# A nanobody against a Coprobacillaceae receiver domain

We began with a 126-residue nanobody whose CDR3 loop lay along a strand of its target, a cyclic-phosphate processing receiver domain-containing protein from Coprobacillaceae.

Target sequence: YYVCLGAAGGKEWKVNMKLFVDDVRDPVGEGFTVVRQYKQAVLLLDLLEFDFISLDYDIQDGYTGLDILKYMSDNNKYPKSQLNIHSTHSIGSVAMYKYAKEHFPHNIRITQNTIR

Starting nanobody: QVQLQESGGGLVQAGGSLRLSCAASGSTFSSVIMGWYRQAPGKEREFVAGIVWSGKTKYADSVKGRFTISRDNAKNTVYLQMNSLKPEDTAVYYCAVFVFYPLSSSSGSRLFRMYWGQGTQVTVSS

Predicted starting complex, target first:
Amino acid sequence: YYVCLGAAGGKEWKVNMKLFVDDVRDPVGEGFTVVRQYKQAVLLLDLLEFDFISLDYDIQDGYTGLDILKYMSDNNKYPKSQLNIHSTHSIGSVAMYKYAKEHFPHNIRITQNTIR
Amino acid sequence: QVQLQESGGGLVQAGGSLRLSCAASGSTFSSVIMGWYRQAPGKEREFVAGIVWSGKTKYADSVKGRFTISRDNAKNTVYLQMNSLKPEDTAVYYCAVFVFYPLSSSSGSRLFRMYWGQGTQVTVSS
């Protein structure tokens, strides 16, 4: 959808983009856009489309991954294929999973892989 | 390093217009998203407008229809045309640039980083 080939970062705009939101850790997989803060994550959700989104629970500045999920449902900014919750926070990850199952379109796969 | 130079702020009467400019320089990394934030006294810095290199834009609800963001990719410059200004628009306006920075430990993954300008004052008198 956003296939942008004209900028110096044009290859970074290919289809099937993946978002990884974590205030400390990096993803194990390839091809992720890594974001450390809530405000940066929601800006990217507004301006770009992602096929795969992986969220931690604990985010800096008093925000959580649950806040990102609420933003996504309030603004219809969903991943095309899959939402993953990679948090090891037991209460937070359960709350996120429940929220996404209840509020996200049914065609979006929701997983809880705690990839490090 | 990214260096940001804002200009175009000032004092204007309600209903008036201003045009802010911000030039980005000094980096070997691509700017993908450029934008404007603002901060009124005693308030948190808030998003105003953003633009992707491809031209797609996003606006805060409070400025939709009155403000227009644009960019000149050849000059790495972003503009904010502010029309129908209100006293509530009074704030320091900050240019922001969002850059994808390669992670040294992960092939193909990129860190999203944000750089700020020093800000330019916009004051709208009633």

Numbering runs sequentially along each chain and follows no antibody scheme. In CDR3, R110 and F112 paired backbone to backbone with the target strand spanning F32 to V34, while L103 rested against target D26 and V34. Nearby, the binder's I33, F47, V52, K56, K58 and F98 covered the target helix bearing L43 and L47. All structures and binding effects here were computed, not measured, and may be mistaken. Each trial started from the best design so far, the parent sequence.

1. The I33L/F100L/S109R/F112H variant's predicted affinity for the target decreased. F112 had bonded to the backbone of target V34 and nestled against V35, Q40 and L44; histidine met target G31 instead. R109 lost serine's hydrogen bonds, and the binder moved. A disrupted strand pairing was a plausible cause, though no single mutation could be blamed.

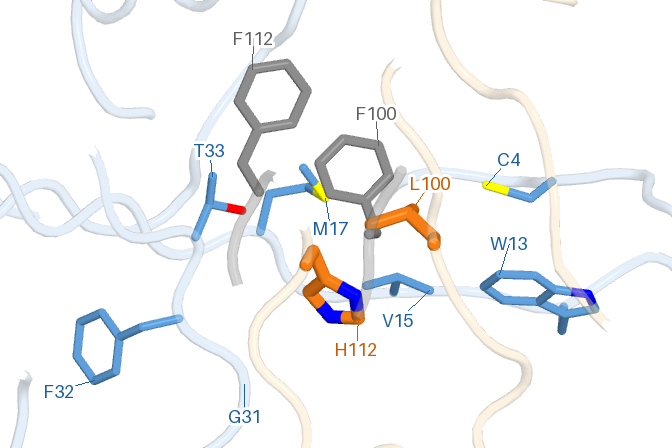
F112H and F100L near target W13, M17 and G31, with the old binder overlaid on the new pose (old side chains gray, new orange, target residues blue). These views use one predicted model apiece and draw its polar contacts as dashes; the text counts only contacts that most of the models share.

2. Against the target, L103W made for a worse binder in the prediction. Leucine had touched target D26 and V34, whereas tryptophan kept only D26, and the binder changed position. The large ring probably fitted this spot poorly.

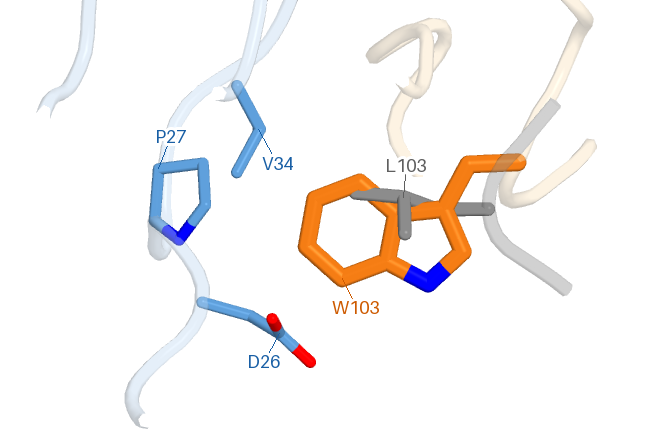
L103W beside target D26, P27 and V34.

3. I33E/L103Y/S109G/F112V left the nanobody a weaker predicted binder. Y103 kept leucine's partners and V112 kept the strand pairing, but G109 gave up the hydrogen bonds to target G31 and F32. E33 also brought a charge against the target's hydrophobic L47 and L48. Either could have contributed.

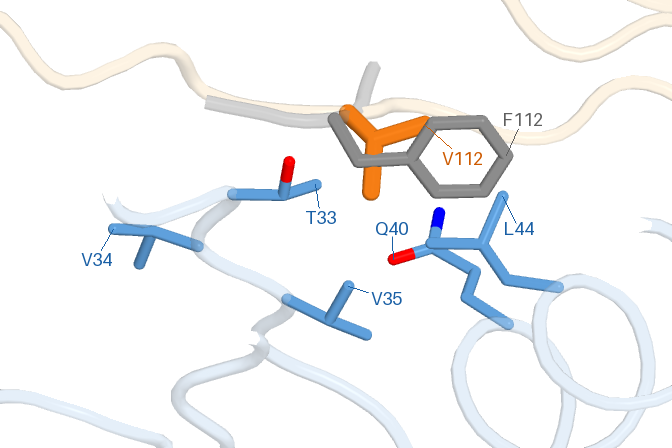
F112V among target V34, V35, Q40 and L44.

4. The computed outcome of W53R for engagement of the target was essentially no change. This CDR2 tryptophan had rested on target G6 and A7, while arginine found no lasting partner, suggesting those contacts mattered little. The parent sequence kept W53.

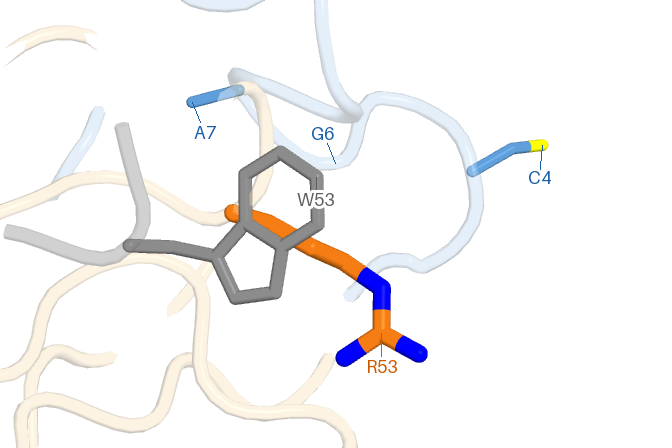
W53R near target C4, G6 and A7.

5. The I33S/F100N/S109I/F112H variant's predicted affinity fell sharply. Three hydrophobic contact residues became more polar, and position 109 lost its hydroxyl. The binder could not be placed reliably, so there were no new contacts to explain the loss.

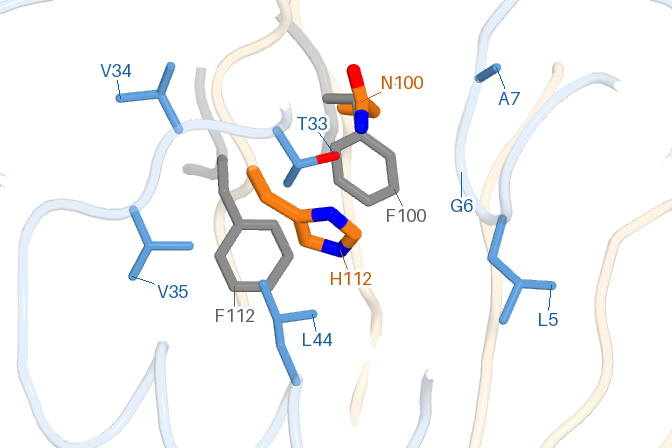
F112H and F100N with target T33, V34, V35 and L44.

6. S109L made for a binder of about the same predicted strength. Serine had hydrogen-bonded to the backbone of target G31 and F32. In a rearranged complex, leucine leaned on target W13 and paired its own backbone with F32 and V34, perhaps offsetting the loss. The mutation was not retained.

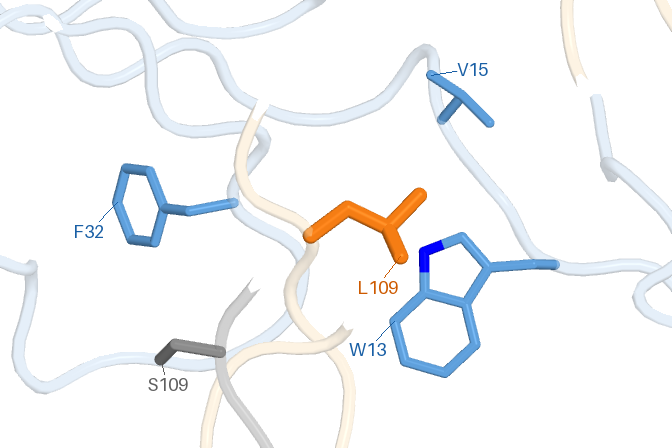
S109L near target W13, V15 and F32, with the old binder overlaid on the new pose.

7. F112L left the nanobody a stronger predicted binder. Leucine preserved the backbone bond to target V34 and the hydrophobic contacts with V35 and L44, while letting go of Q40. No contact was gained, so a more comfortable fit between strand and helix could only be inferred. This became the parent sequence.

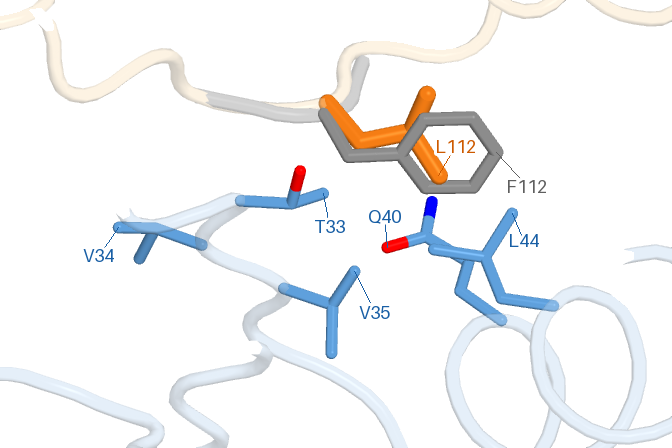
F112L among target V34, V35, Q40 and L44.

8. The modelled outcome of I33H/L103Y/S106F/S109Q for engagement was a large loss. Y103 gained a hydrogen bond to target D26, Q109 added one to target G29, and F106 remained peripheral. However, H33 set a polar ring against target L47 and L48, and the binder resettled on the helix, which may have outweighed the extra bonds.

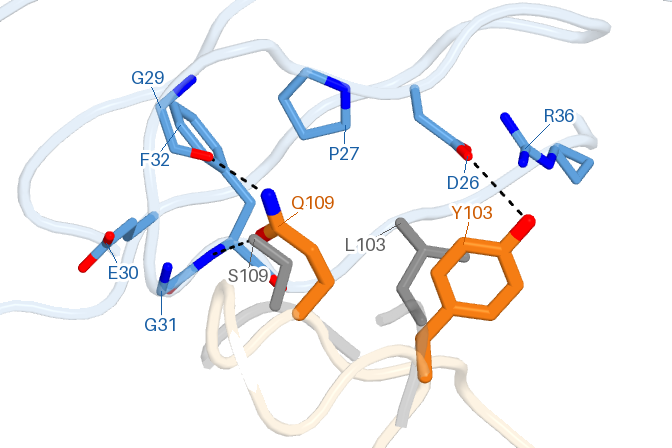
S109Q and L103Y with target D26, P27, G29, G31 and F32.

9. The F29I/T57G/F100M/L103F variant's expected affinity dropped steeply. M100 still met target T33, F103 still met target D26 and V34, and neither I29 nor G57 had a stable partner. The binder moved, but these contacts did not explain so large a loss.

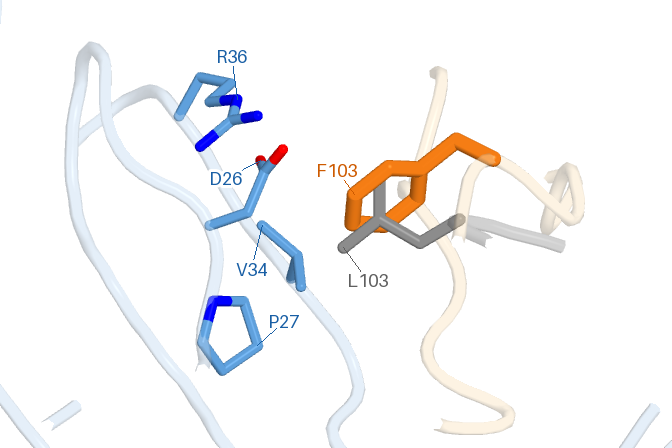
L103F beside target D26, P27, V34 and R36.

10. Against the target, V32I made for an essentially unchanged binder in the prediction. In the parent sequence this CDR1 valine had no persistent contact, and isoleucine only grazed target G6 and L48. One more carbon at the rim apparently offered little, and valine stayed.

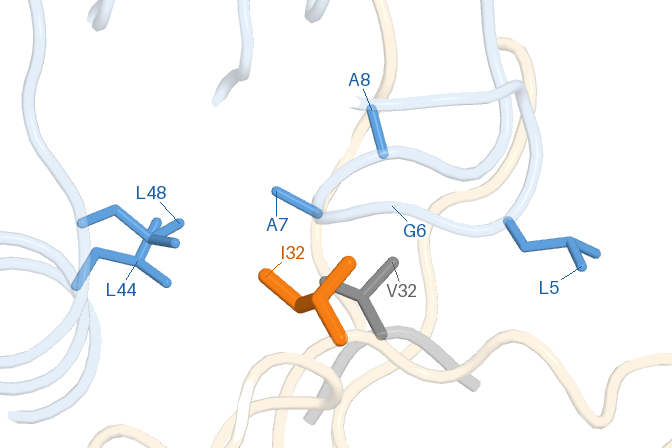
V32I near target L5, G6 and L48.

11. I33N/K56R/L103N/S109D left the nanobody a far weaker predicted binder. D109 maintained serine's contacts, but N33 lost target L47, R56 merely brushed it, and N103 withdrew from target V34 and largely from D26. Thinning the nonpolar contact at both helix and strand probably unsettled the complex.

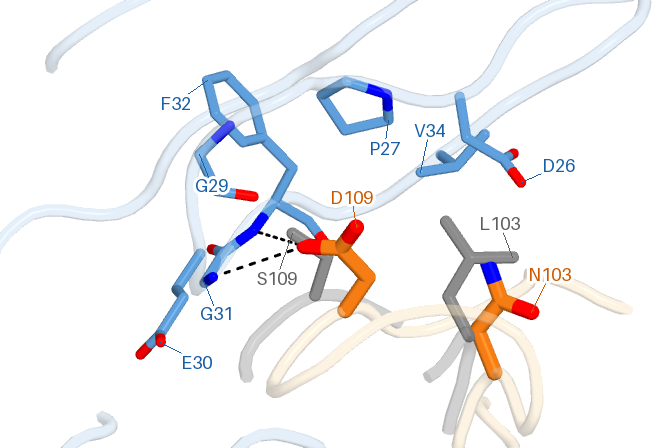
S109D and L103N with target D26, G31, F32 and V34.

12. For engagement of the target, the predicted outcome of K58H/F98M/F100I/L103H was a heavy loss. H58 hydrogen-bonded to target D46, and H103 to target D26 and R36 while leaving V34. M98 added target L44, and I100 traded target T33 for W13. Bonds from CDR3 to target G31 disappeared, and the new polar contacts apparently did not compensate.

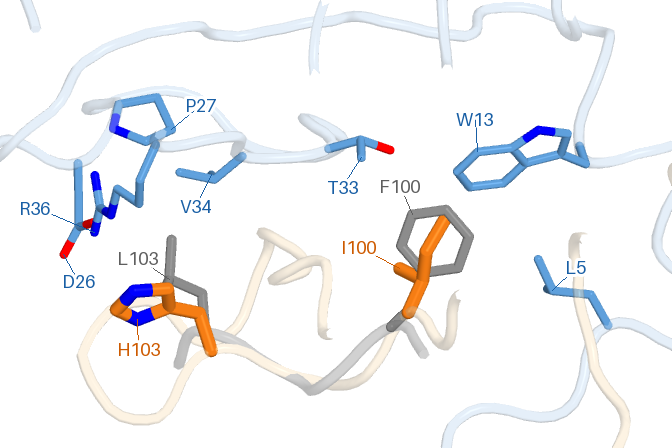
F100I and L103H with target W13, D26, T33, V34 and R36.

13. The S30N/S109N/R110Y/M114E variant's predicted affinity increased. N109 hydrogen-bonded to the backbone of target G29 as well as G31 and F32, a role suited to an amide, and lay against target P27 and E30. E114 gained a hydrogen bond to target Q40, Y110 preserved arginine's contacts, and N30 lost touch with target L5. The new bonds may have driven the gain, though no mutation was tested alone. All four entered the parent sequence.

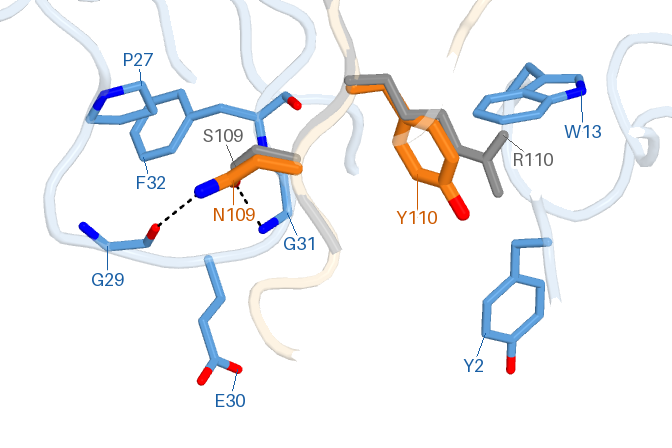
S109N and R110Y with target W13, P27, G29, G31 and F32.

14. F29L/T57G/L103V/Y110H made for a much worse predicted binder. The shorter V103 scarcely reached target D26, and H110 kept its strand pairing but lost target W13. L29 and G57 held no contacts, though glycine may have loosened CDR2. As the binder moved, several contacts with target L43 and L47 vanished.

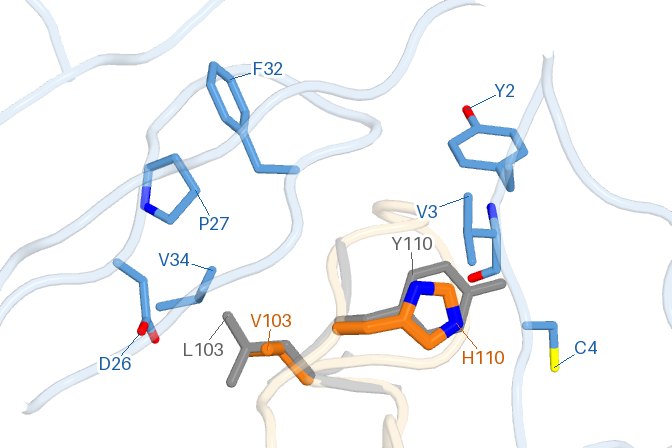
Y110H and L103V with target D26, P27, F32 and V34.

15. V52W/S107W/Y110V/L111W left the nanobody a weaker binder by prediction. W52 kept target L47 and L48, W107 found no partner, and V110 stayed paired with the strand. L111 had lain across target V34 and R36, but tryptophan only skimmed V34, so its bulk may have helped displace the binder.

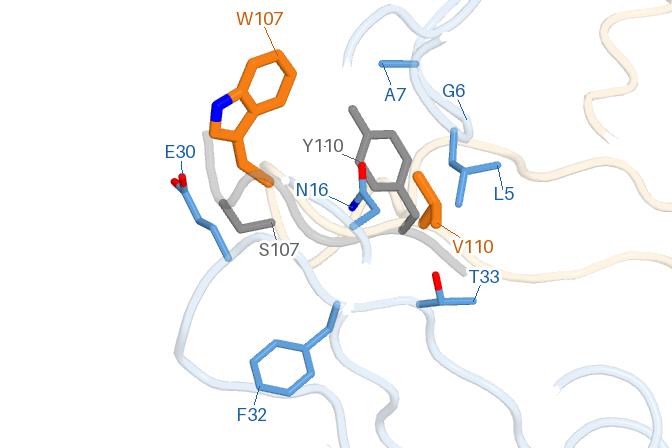
Y110V and S107W with target N16, E30, F32 and T33.

16. The computed outcome of F29D/V52T/S54E/F100L for engagement was an improvement. D29 and E54 had no steady partners, T52 kept target L47 but lost L48, and L100 largely gave up phenylalanine's contacts with target W13, M17 and T33. The contacts did not explain the gain, though they suggested that ring was dispensable. The variant became the parent sequence.

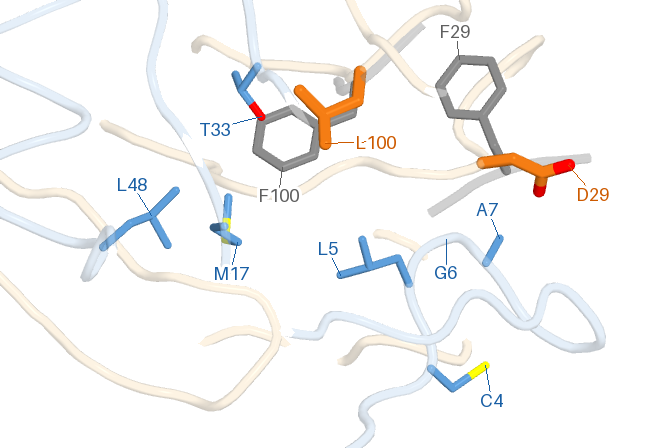
F100L and F29D with target C4, L5, M17 and T33.

17. The E54Q/N109F/Y110L/L111W variant's predicted affinity decreased greatly. Q54 stayed clear of the target, and L110 and W111 kept their predecessors' partners. F109, having no polar side-chain group, lost the bonds to target G29, G31 and F32, and the binder's L112 came unpaired from target V34. That fraying of CDR3 was a likely cause.

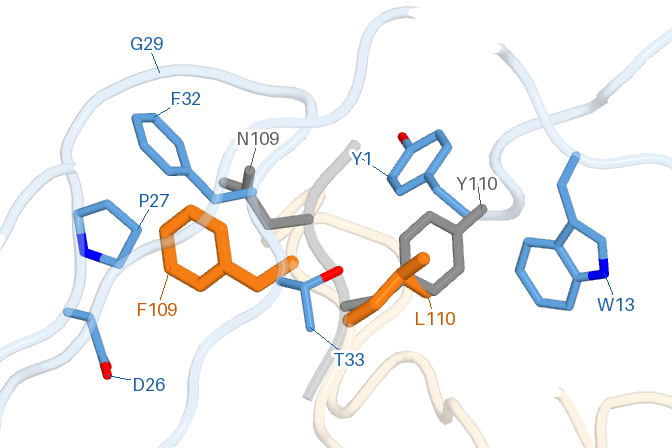
N109F and Y110L with target D26, P27, G29 and F32.

18. Against the target, S31H/L103Y/L111W/L112F made for a far worse predicted binder. H31 just reached target W13, and Y103 hydrogen-bonded to target D26. W111 lost most of its hold on target V34 and R36, while F112 exchanged its backbone bond to target V34 for one to Q40. Together, the larger CDR3 rings may have pried the loop from the strand, and the parent sequence stood.

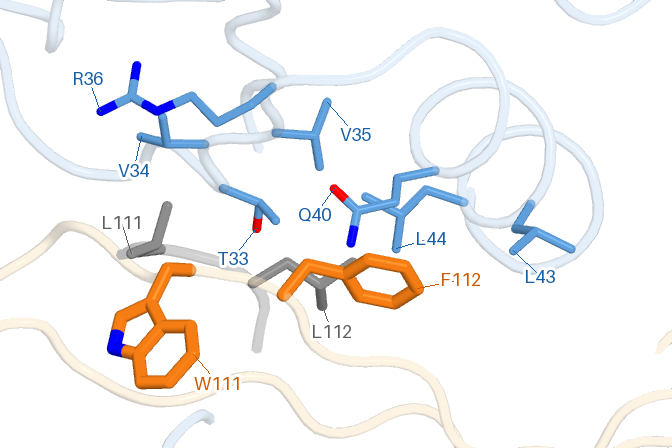
L112F and L111W with target V34, V35, R36, Q40 and L44.

The best design came from trial 16 and carried F29D/S30N/V52T/S54E/F100L/S109N/R110Y/F112L/M114E. It was predicted to bind far better than the starting nanobody, with a confidently modelled interface.

Final nanobody: QVQLQESGGGLVQAGGSLRLSCAASGSTDNSVIMGWYRQAPGKEREFVAGITWEGKTKYADSVKGRFTISRDNAKNTVYLQMNSLKPEDTAVYYCAVFVLYPLSSSSGNYLLREYWGQGTQVTVSS

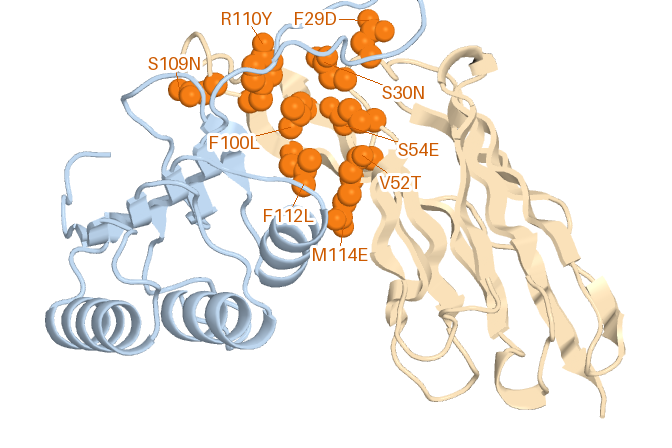
The whole final complex, with the target pale blue, the binder pale orange and side chains that differ from the start as orange spheres.

So what did this target want? The predictions favored a CDR3 paired with target F32 and V34 through the backbone of binder positions 110 and 112. Leucine at 112, against target V35 and L44, was the only improvement traced to a single mutation. Around it, the best design had leucines at 103 and 111 over target V34, a small hydrogen-bonding amide at 109 for the target's G29 to F32 backbone, and glutamate at 114 facing target Q40. On the helix, the predictions favored hydrophobic cover for target L43 and L47, supplied by the binder's I33, F47 and F98.

They disfavored tryptophan at 103 and, always in company with other mutations, every other replacement tried for L103 or I33, tryptophan at 111 and histidine at 112. Extra hydrogen bonds were no guarantee of a better prediction, and every predicted gain left the binder seated as it had been in its parent sequence.